# Side-chain swaps in a minibinder against threonylcarbamoyl-AMP synthase

The starting design was a 76-residue helical minibinder set against a gammaproteobacterial threonylcarbamoyl-AMP synthase.

Target: MHAPVIFDDETQTGLPPRNTGPWQPCHRLRLAVRCLRRGGVIAYPTEAVYGLGCDPWNARAVAHLLAIKRRSITKGLILIASDPEQLWPFVEPLEPERLRDILATWPGPNTWLLPARATTPAWLTGRFDTLAVRVTAHPLAAALCQTYGGAIVSTSANQAARPAARTSLGVRLALDSPPDDILAGHCAGADRPSVIRDGRTGRVIRA

Starting binder: MTLEERIEKAKKKLKKAIEKAKKNPEDTAKYVKIFLEIAEEELAPESPEEARKGYKKLEDLLAELMGEKEEDYGYD

In silico complex, binder last:
Amino acid sequence: MHAPVIFDDETQTGLPPRNTGPWQPCHRLRLAVRCLRRGGVIAYPTEAVYGLGCDPWNARAVAHLLAIKRRSITKGLILIASDPEQLWPFVEPLEPERLRDILATWPGPNTWLLPARATTPAWLTGRFDTLAVRVTAHPLAAALCQTYGGAIVSTSANQAARPAARTSLGVRLALDSPPDDILAGHCAGADRPSVIRDGRTGRVIRA
Amino acid sequence: MTLEERIEKAKKKLKKAIEKAKKNPEDTAKYVKIFLEIAEEELAPESPEEARKGYKKLEDLLAELMGEKEEDYGYD
């Protein structure tokens, strides 16, 4: 057992170990977080597929992510978080009743379009007035956001209309331009990406 | 110059630059780079609020030039 590392014997995934004091993220998780802080693009597992992520405040990082995806800056991106508090810098809470209903779906596979703040970077929302946000239930993705200390851009690890990768090897094969780091881990076996709904109306944007 | 004047200058420059470049899915990285360079140079926003307002106006123009539909969010 490594004295400076607080981990259980069964995992190197950065998940909190049972019955220990304050946990420490594993080395690979710390490297991925360092990459994010330096403006890099990482790949990491989510519920259904691997995602690409970067610092949402860093225009150059977002541009790099969009280039890997071959995605227009006019489209919206998704933010994931480990805690709703990480989302409020980017979106305005709705009325208490609507907010309570939204929070009841989190952590979980429910993405909501919430009103962007006047200060929210336009490279996150595209040309729209809302931003897609989600508090993830995926343990490694949540640990990533927790260790990073903020919300992270999240989009499927694919190009154009190609299928998104479900393994770290799949990420390497699916992308002509690789991300700066790949945080290897298992997807959670979900068949589909999260549903996306309009926060104001509840209307399904994508099933 | 006012923000509105800077936006209009940036729009003219963006339209000209995009029209010169090939418009296809393979060129998305090029268009993002052109967009950000023009936004930095011509908008020169003095606050996050100015940045968001100016960027959105340029994104609307880019969407129009690319033939994007009004509600095409592009989520996977």

The binder's second helix lay against the target's Ala63, Leu66, Ala67 and Ile73, while its third ran along target residues 118 to 129. An acidic tail followed, reaching the target's Lys69 and Lys75 and laying two tyrosines on a largely hydrophobic surface.

All structures and effects here are a model's predictions, plausible but untested by experiment. Each design was compared with its parent, the best binder up to that point, and every swap was in the binder.

## Design 1: Lys69 to Leu, Asp76 to Asn

With Lys69 to Leu and Asp76 to Asn, predicted binding was much weaker, and the binder could not be placed reliably. Its Lys69 had used only the backbone to bond to target Arg127, whereas Asp76 had formed a salt bridge with the target's own Lys69 and a hydrogen bond with target Ser156. Losing that acid is a plausible cause, though the swaps were not separated.

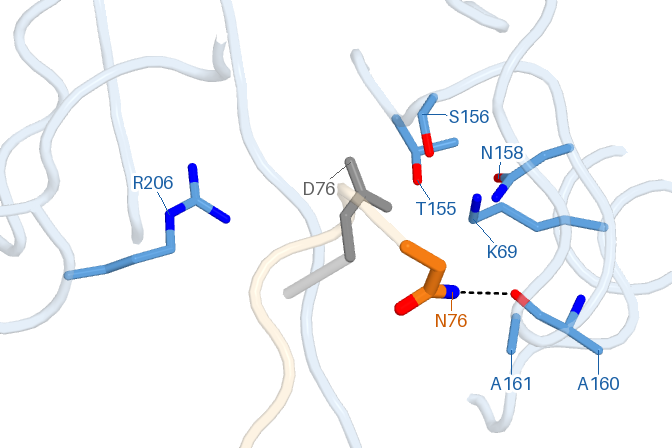
Asp76 to Asn near target Lys69, Ser156 and Arg206, with the old side chain gray, the new one orange and target residues blue. Throughout, dashed lines are the polar contacts of just the one model drawn; the text counts only contacts that most of the models share.

## Design 2: Pro48 to Met

Pro48 to Met weakened predicted binding greatly and left the pose uncertain. The proline had rested against target Thr119 at the start of the third helix, where its rigid ring may have helped set the backbone.

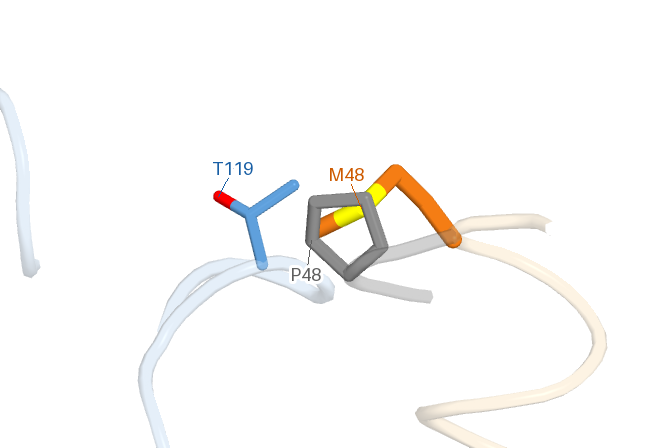
Pro48 to Met beside target Thr119.

## Design 3: Ala29 to Asp

After Ala29 to Asp, predicted binding was far weaker. Both residues touched target Ala67, but binder Thr28 lost its hydrogen bond to the backbone of target Arg70. A larger, charged group probably fitted poorly against a methyl side chain.

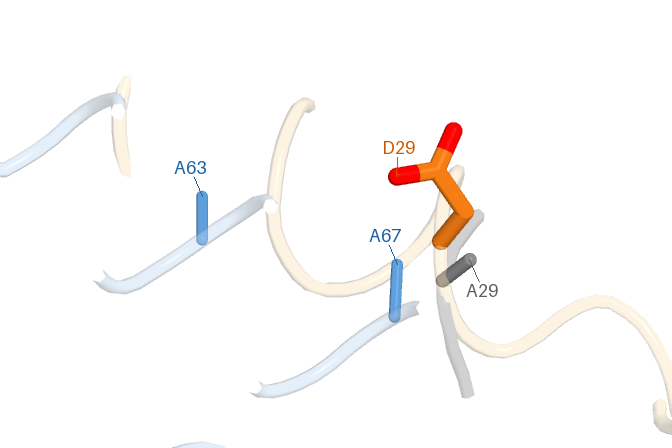
Ala29 to Asp near target Ala63 and Ala67.

## Design 4: Val32 to Glu, Glu49 to Asp

Combining Val32 to Glu with Glu49 to Asp gave much weaker predicted binding and no dependable pose. Val32 had sat among target Ala63, Leu66 and Ile73, where burying a charge would likely be costly. Shortening Glu49, which had touched target Ala118 and Thr119, may also have mattered.

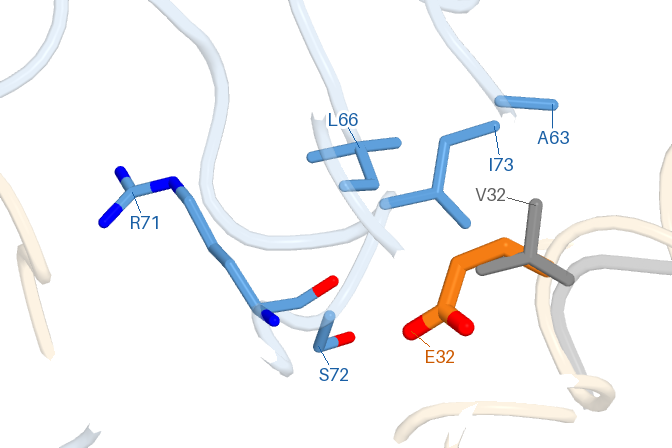
Val32 to Glu near target Ala63, Leu66 and Ile73.

## Design 5: Val32 to Ser, Pro48 to Phe

Predicted binding fell steeply with Val32 to Ser and Pro48 to Phe, and the placement was unreliable. Serine brought a hydroxyl to a nonpolar patch, but replacing the proline had already been costly alone, so serine's share was unclear.

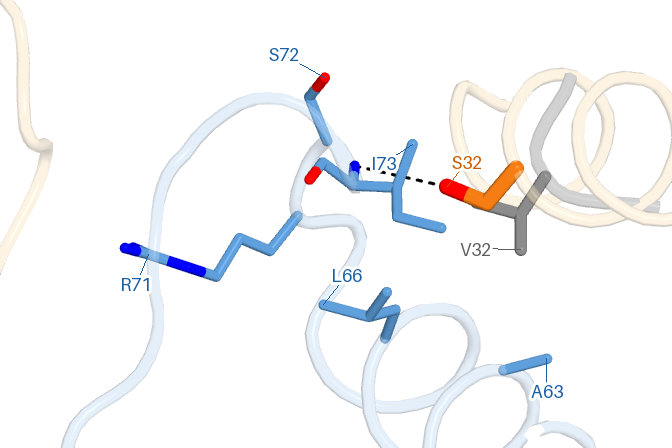
Val32 to Ser near target Ala63, Leu66 and Ile73.

## Design 6: Asp72 to His

Asp72 to His made predicted binding much weaker. The aspartate had held target Lys75 through a salt bridge and a backbone hydrogen bond. Histidine kept neither and merely grazed target Phe128, suggesting that the charge pair helped pin the tail.

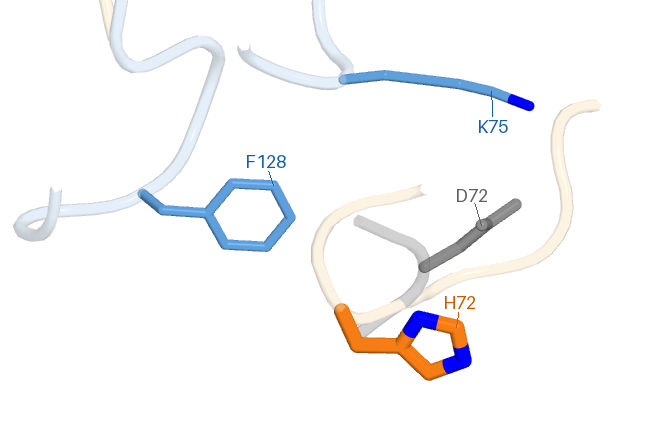
Asp72 to His with target Lys75 and Phe128.

## Design 7: Arg52 to Lys

Arg52 to Lys left predicted binding far weaker. Arginine had lain against target Ala118 and hydrogen-bonded to target Thr125 and the backbones of Thr120 and Phe128. Lysine bonded instead to the backbone of target Ala116, and binder Glu49 lost its contacts. Positive charge alone was evidently insufficient.

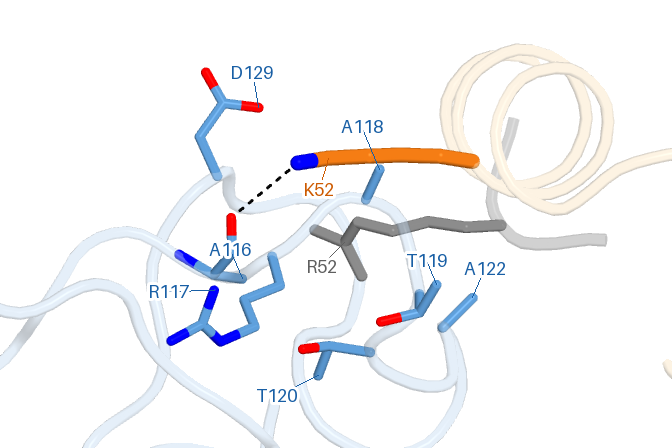
Arg52 to Lys near target Ala116, Ala118 and Thr120.

## Design 8: Glu59 to Asn

With Glu59 to Asn, predicted binding was about the same. Asparagine moved the hydrogen bond from the backbone of target Arg127 to that of Gly126, and traded contact with target Ala122 for Thr74. The negative charge appeared dispensable, and the parent was kept.

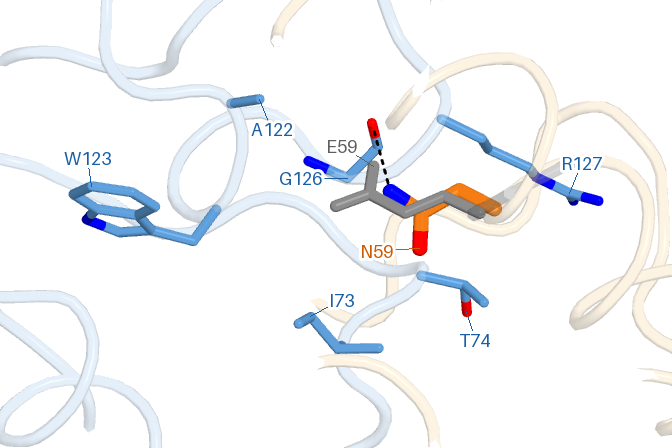
Glu59 to Asn near target Thr74, Gly126 and Arg127.

## Design 9: Arg52 to Leu, Tyr75 to Phe

Together, Arg52 to Leu and Tyr75 to Phe weakened predicted binding sharply, leaving no trustworthy pose. Leucine could not supply arginine's side-chain hydrogen bonds, while phenylalanine removed the hydroxyl from a ring nestled among target Ile78, Leu113, Ala132 and Ile196. Either change could have been responsible.

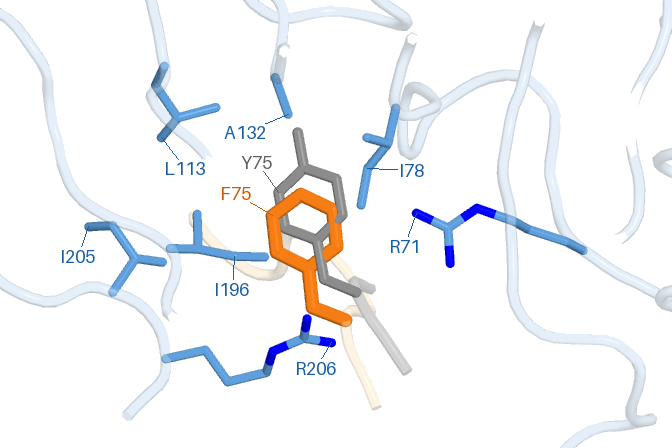
Tyr75 to Phe among target Ile78, Leu113, Ala132 and Ile196.

## Design 10: Glu70 to Gln

Glu70 to Gln gave weaker predicted binding. The backbone hydrogen bond to target Arg127 survived, although binder Thr28 lost its bond to target Arg70. The local contacts offered no explanation, but general attraction between the acid and this basic region may have helped.

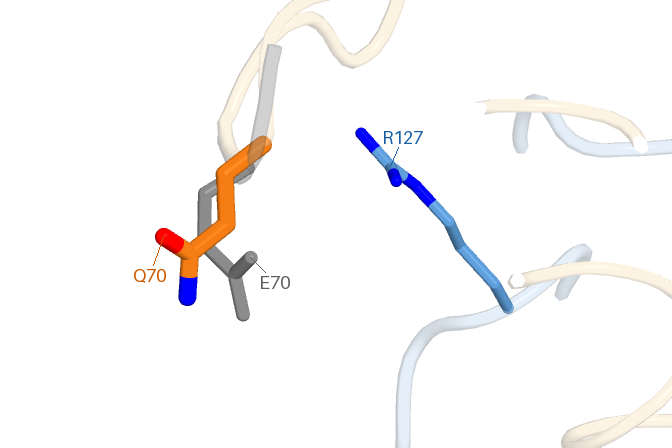
Glu70 to Gln beside target Arg127.

## Design 11: Phe35 to Leu

Predicted binding was much weaker after Phe35 to Leu. Leucine still met target Ile73, yet binder Thr28 and Glu49 lost contacts on separate helices. The larger ring may have supported the way the helices sat.

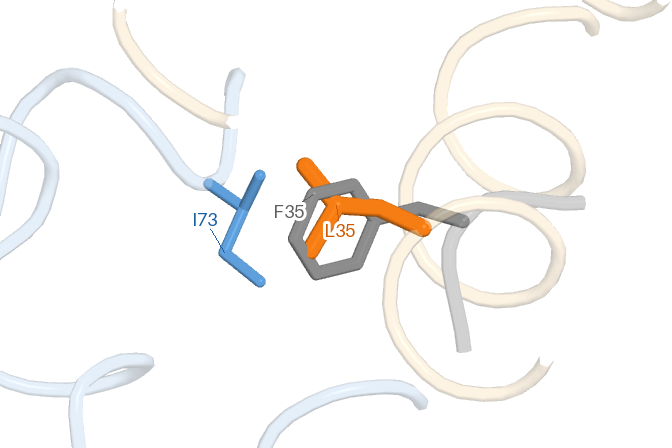
Phe35 to Leu against target Ile73.

## Design 12: Glu26 to Asn, Asp76 to Gly

Glu26 to Asn plus Asp76 to Gly produced far weaker predicted binding and an unresolved pose. Glu26 had made no lasting contact, so suspicion fell on the loss of the side chain that had engaged target Lys69 and Ser156. Again, that swap was not isolated.

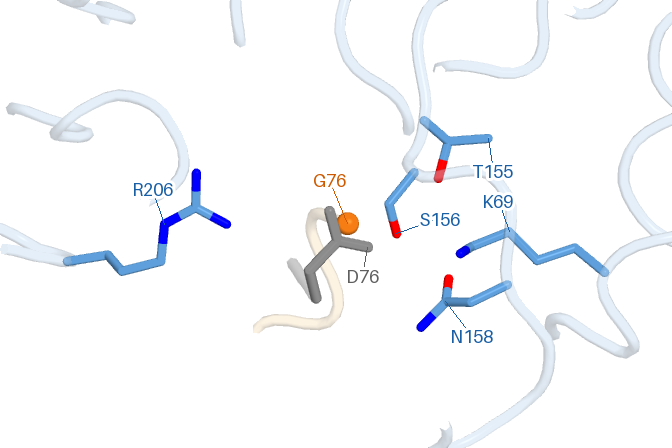
Asp76 to Gly near target Lys69 and Ser156.

## Design 13: Glu70 to Tyr

Glu70 to Tyr weakened predicted binding greatly. The backbone bond to target Arg127 disappeared, and the ring only brushed that residue and target Phe128. Like glutamine, tyrosine removed the charge, and its bulk may also have displaced the tail.

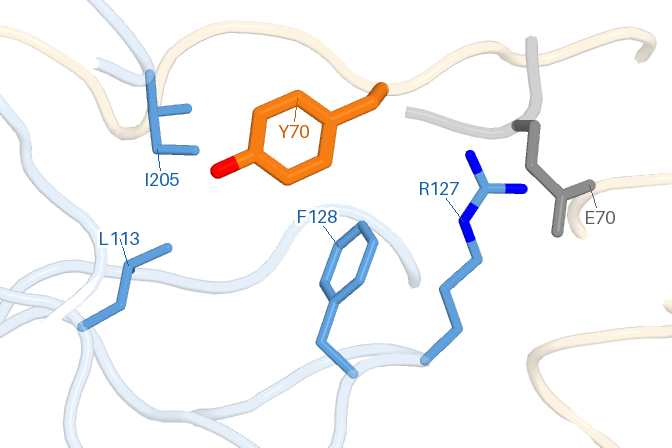
Glu70 to Tyr near target Arg127 and Phe128, with the old binder laid onto the new pose.

## Design 14: Glu59 to Met

With Glu59 to Met, predicted binding was stronger. Methionine gave up the hydrogen bond to target Arg127 but stayed against target Ala122, Gly126 and Arg127, and also reached Ile73 and Thr74. A long, flexible, nonpolar chain probably filled the space between these two loops better than glutamate or asparagine. This design became the parent.

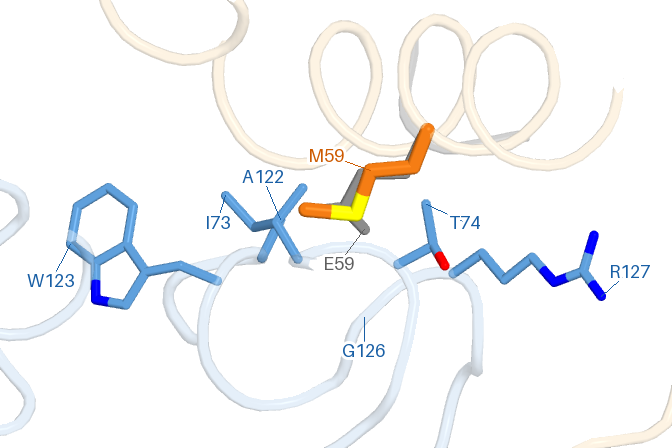
Glu59 to Met among target Ile73, Thr74, Ala122 and Arg127.

## Design 15: Val32 to Ala, Glu37 to Asp

Val32 to Ala with Glu37 to Asp strengthened predicted binding. Alanine retained contact with target Ala63, Leu66 and Ile73, while position 37 made no lasting contact before or after. Binder Leu36 gained target Ala59 and Trp123, although binder Lys56 lost its salt bridge to target Asp129. A smaller nonpolar residue may have let the helix settle closer, but neither swap was tested alone. Both were carried into the new parent.

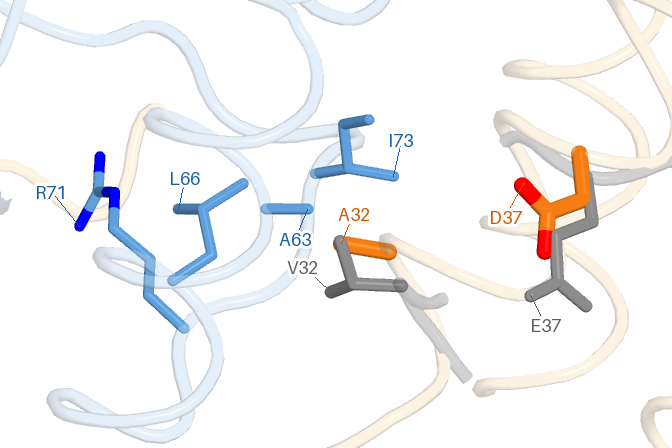
Val32 to Ala and Glu37 to Asp, with target Ala63, Leu66 and Ile73.

## Design 16: Ala29 to Leu, Glu68 to Ala

Predicted binding was weaker with Ala29 to Leu and Glu68 to Ala. Leucine made fuller contact with target Arg70, but alanine gave up Glu68's hydrogen bonds to target Ser72 and Thr74. Those lost bonds, extra bulk at 29, or both could account for the decline.

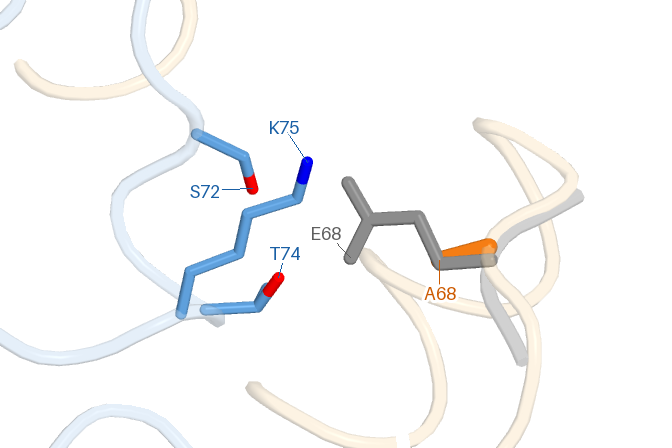
Glu68 to Ala near target Ser72, Thr74 and Lys75.

## Design 17: Glu26 to Met, Arg52 to Gln

Glu26 to Met and Arg52 to Gln left predicted binding essentially unchanged. Position 26 still had no lasting contact, and glutamine only skimmed target Arg117 and Ala118, without arginine's hydrogen bonds. The contacts did not explain this tolerance. This parent may have depended less on position 52, or Met26 may have compensated. Neither swap was kept.

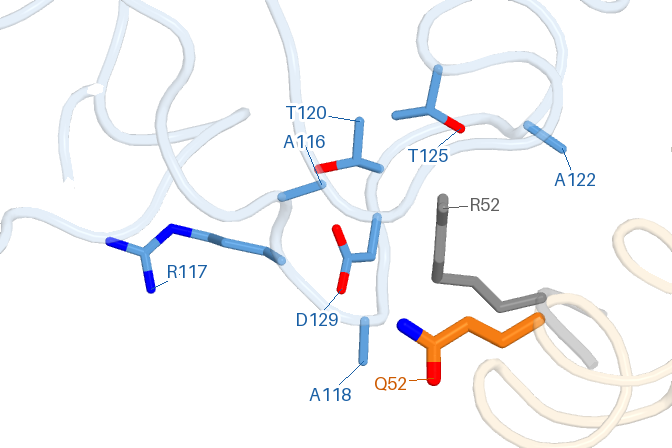
Arg52 to Gln near target Arg117, Ala118 and Thr125.

## The resulting binder

The best overall was design 15, carrying Val32 to Ala, Glu37 to Asp and Glu59 to Met. Its interface was modelled confidently, and its predicted binding was far stronger than at the start.

Final binder: MTLEERIEKAKKKLKKAIEKAKKNPEDTAKYAKIFLDIAEEELAPESPEEARKGYKKLMDLLAELMGEKEEDYGYD

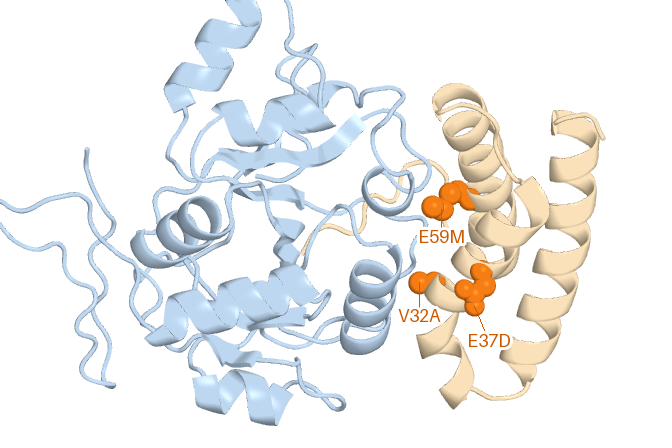
The whole final complex, with the target pale blue, the binder pale orange and side chains that differ from the start as orange spheres.

## What this target wants

The predictions favor nonpolar coverage around target Ile73, from a small residue at binder position 32, phenylalanine at 35, leucine at 36 and methionine at 59. They also favor keeping Ala29 and Pro48. Arginine is a sound choice at 52, although glutamine was tolerated alongside Met26 in the improved binder.

In the tail, they favor acids at 70 and 72 and, on evidence from paired swaps only, at 68 and 76. Binder Tyr73 and Tyr75 cover the surface around target Leu113 in the model, though neither was tested alone.

The predictions argue against aspartate at 29, a smaller side chain at 35, lysine at 52 and neutralizing the tail's acids. Polar residues at 32 also look risky, but were only tried with a second swap.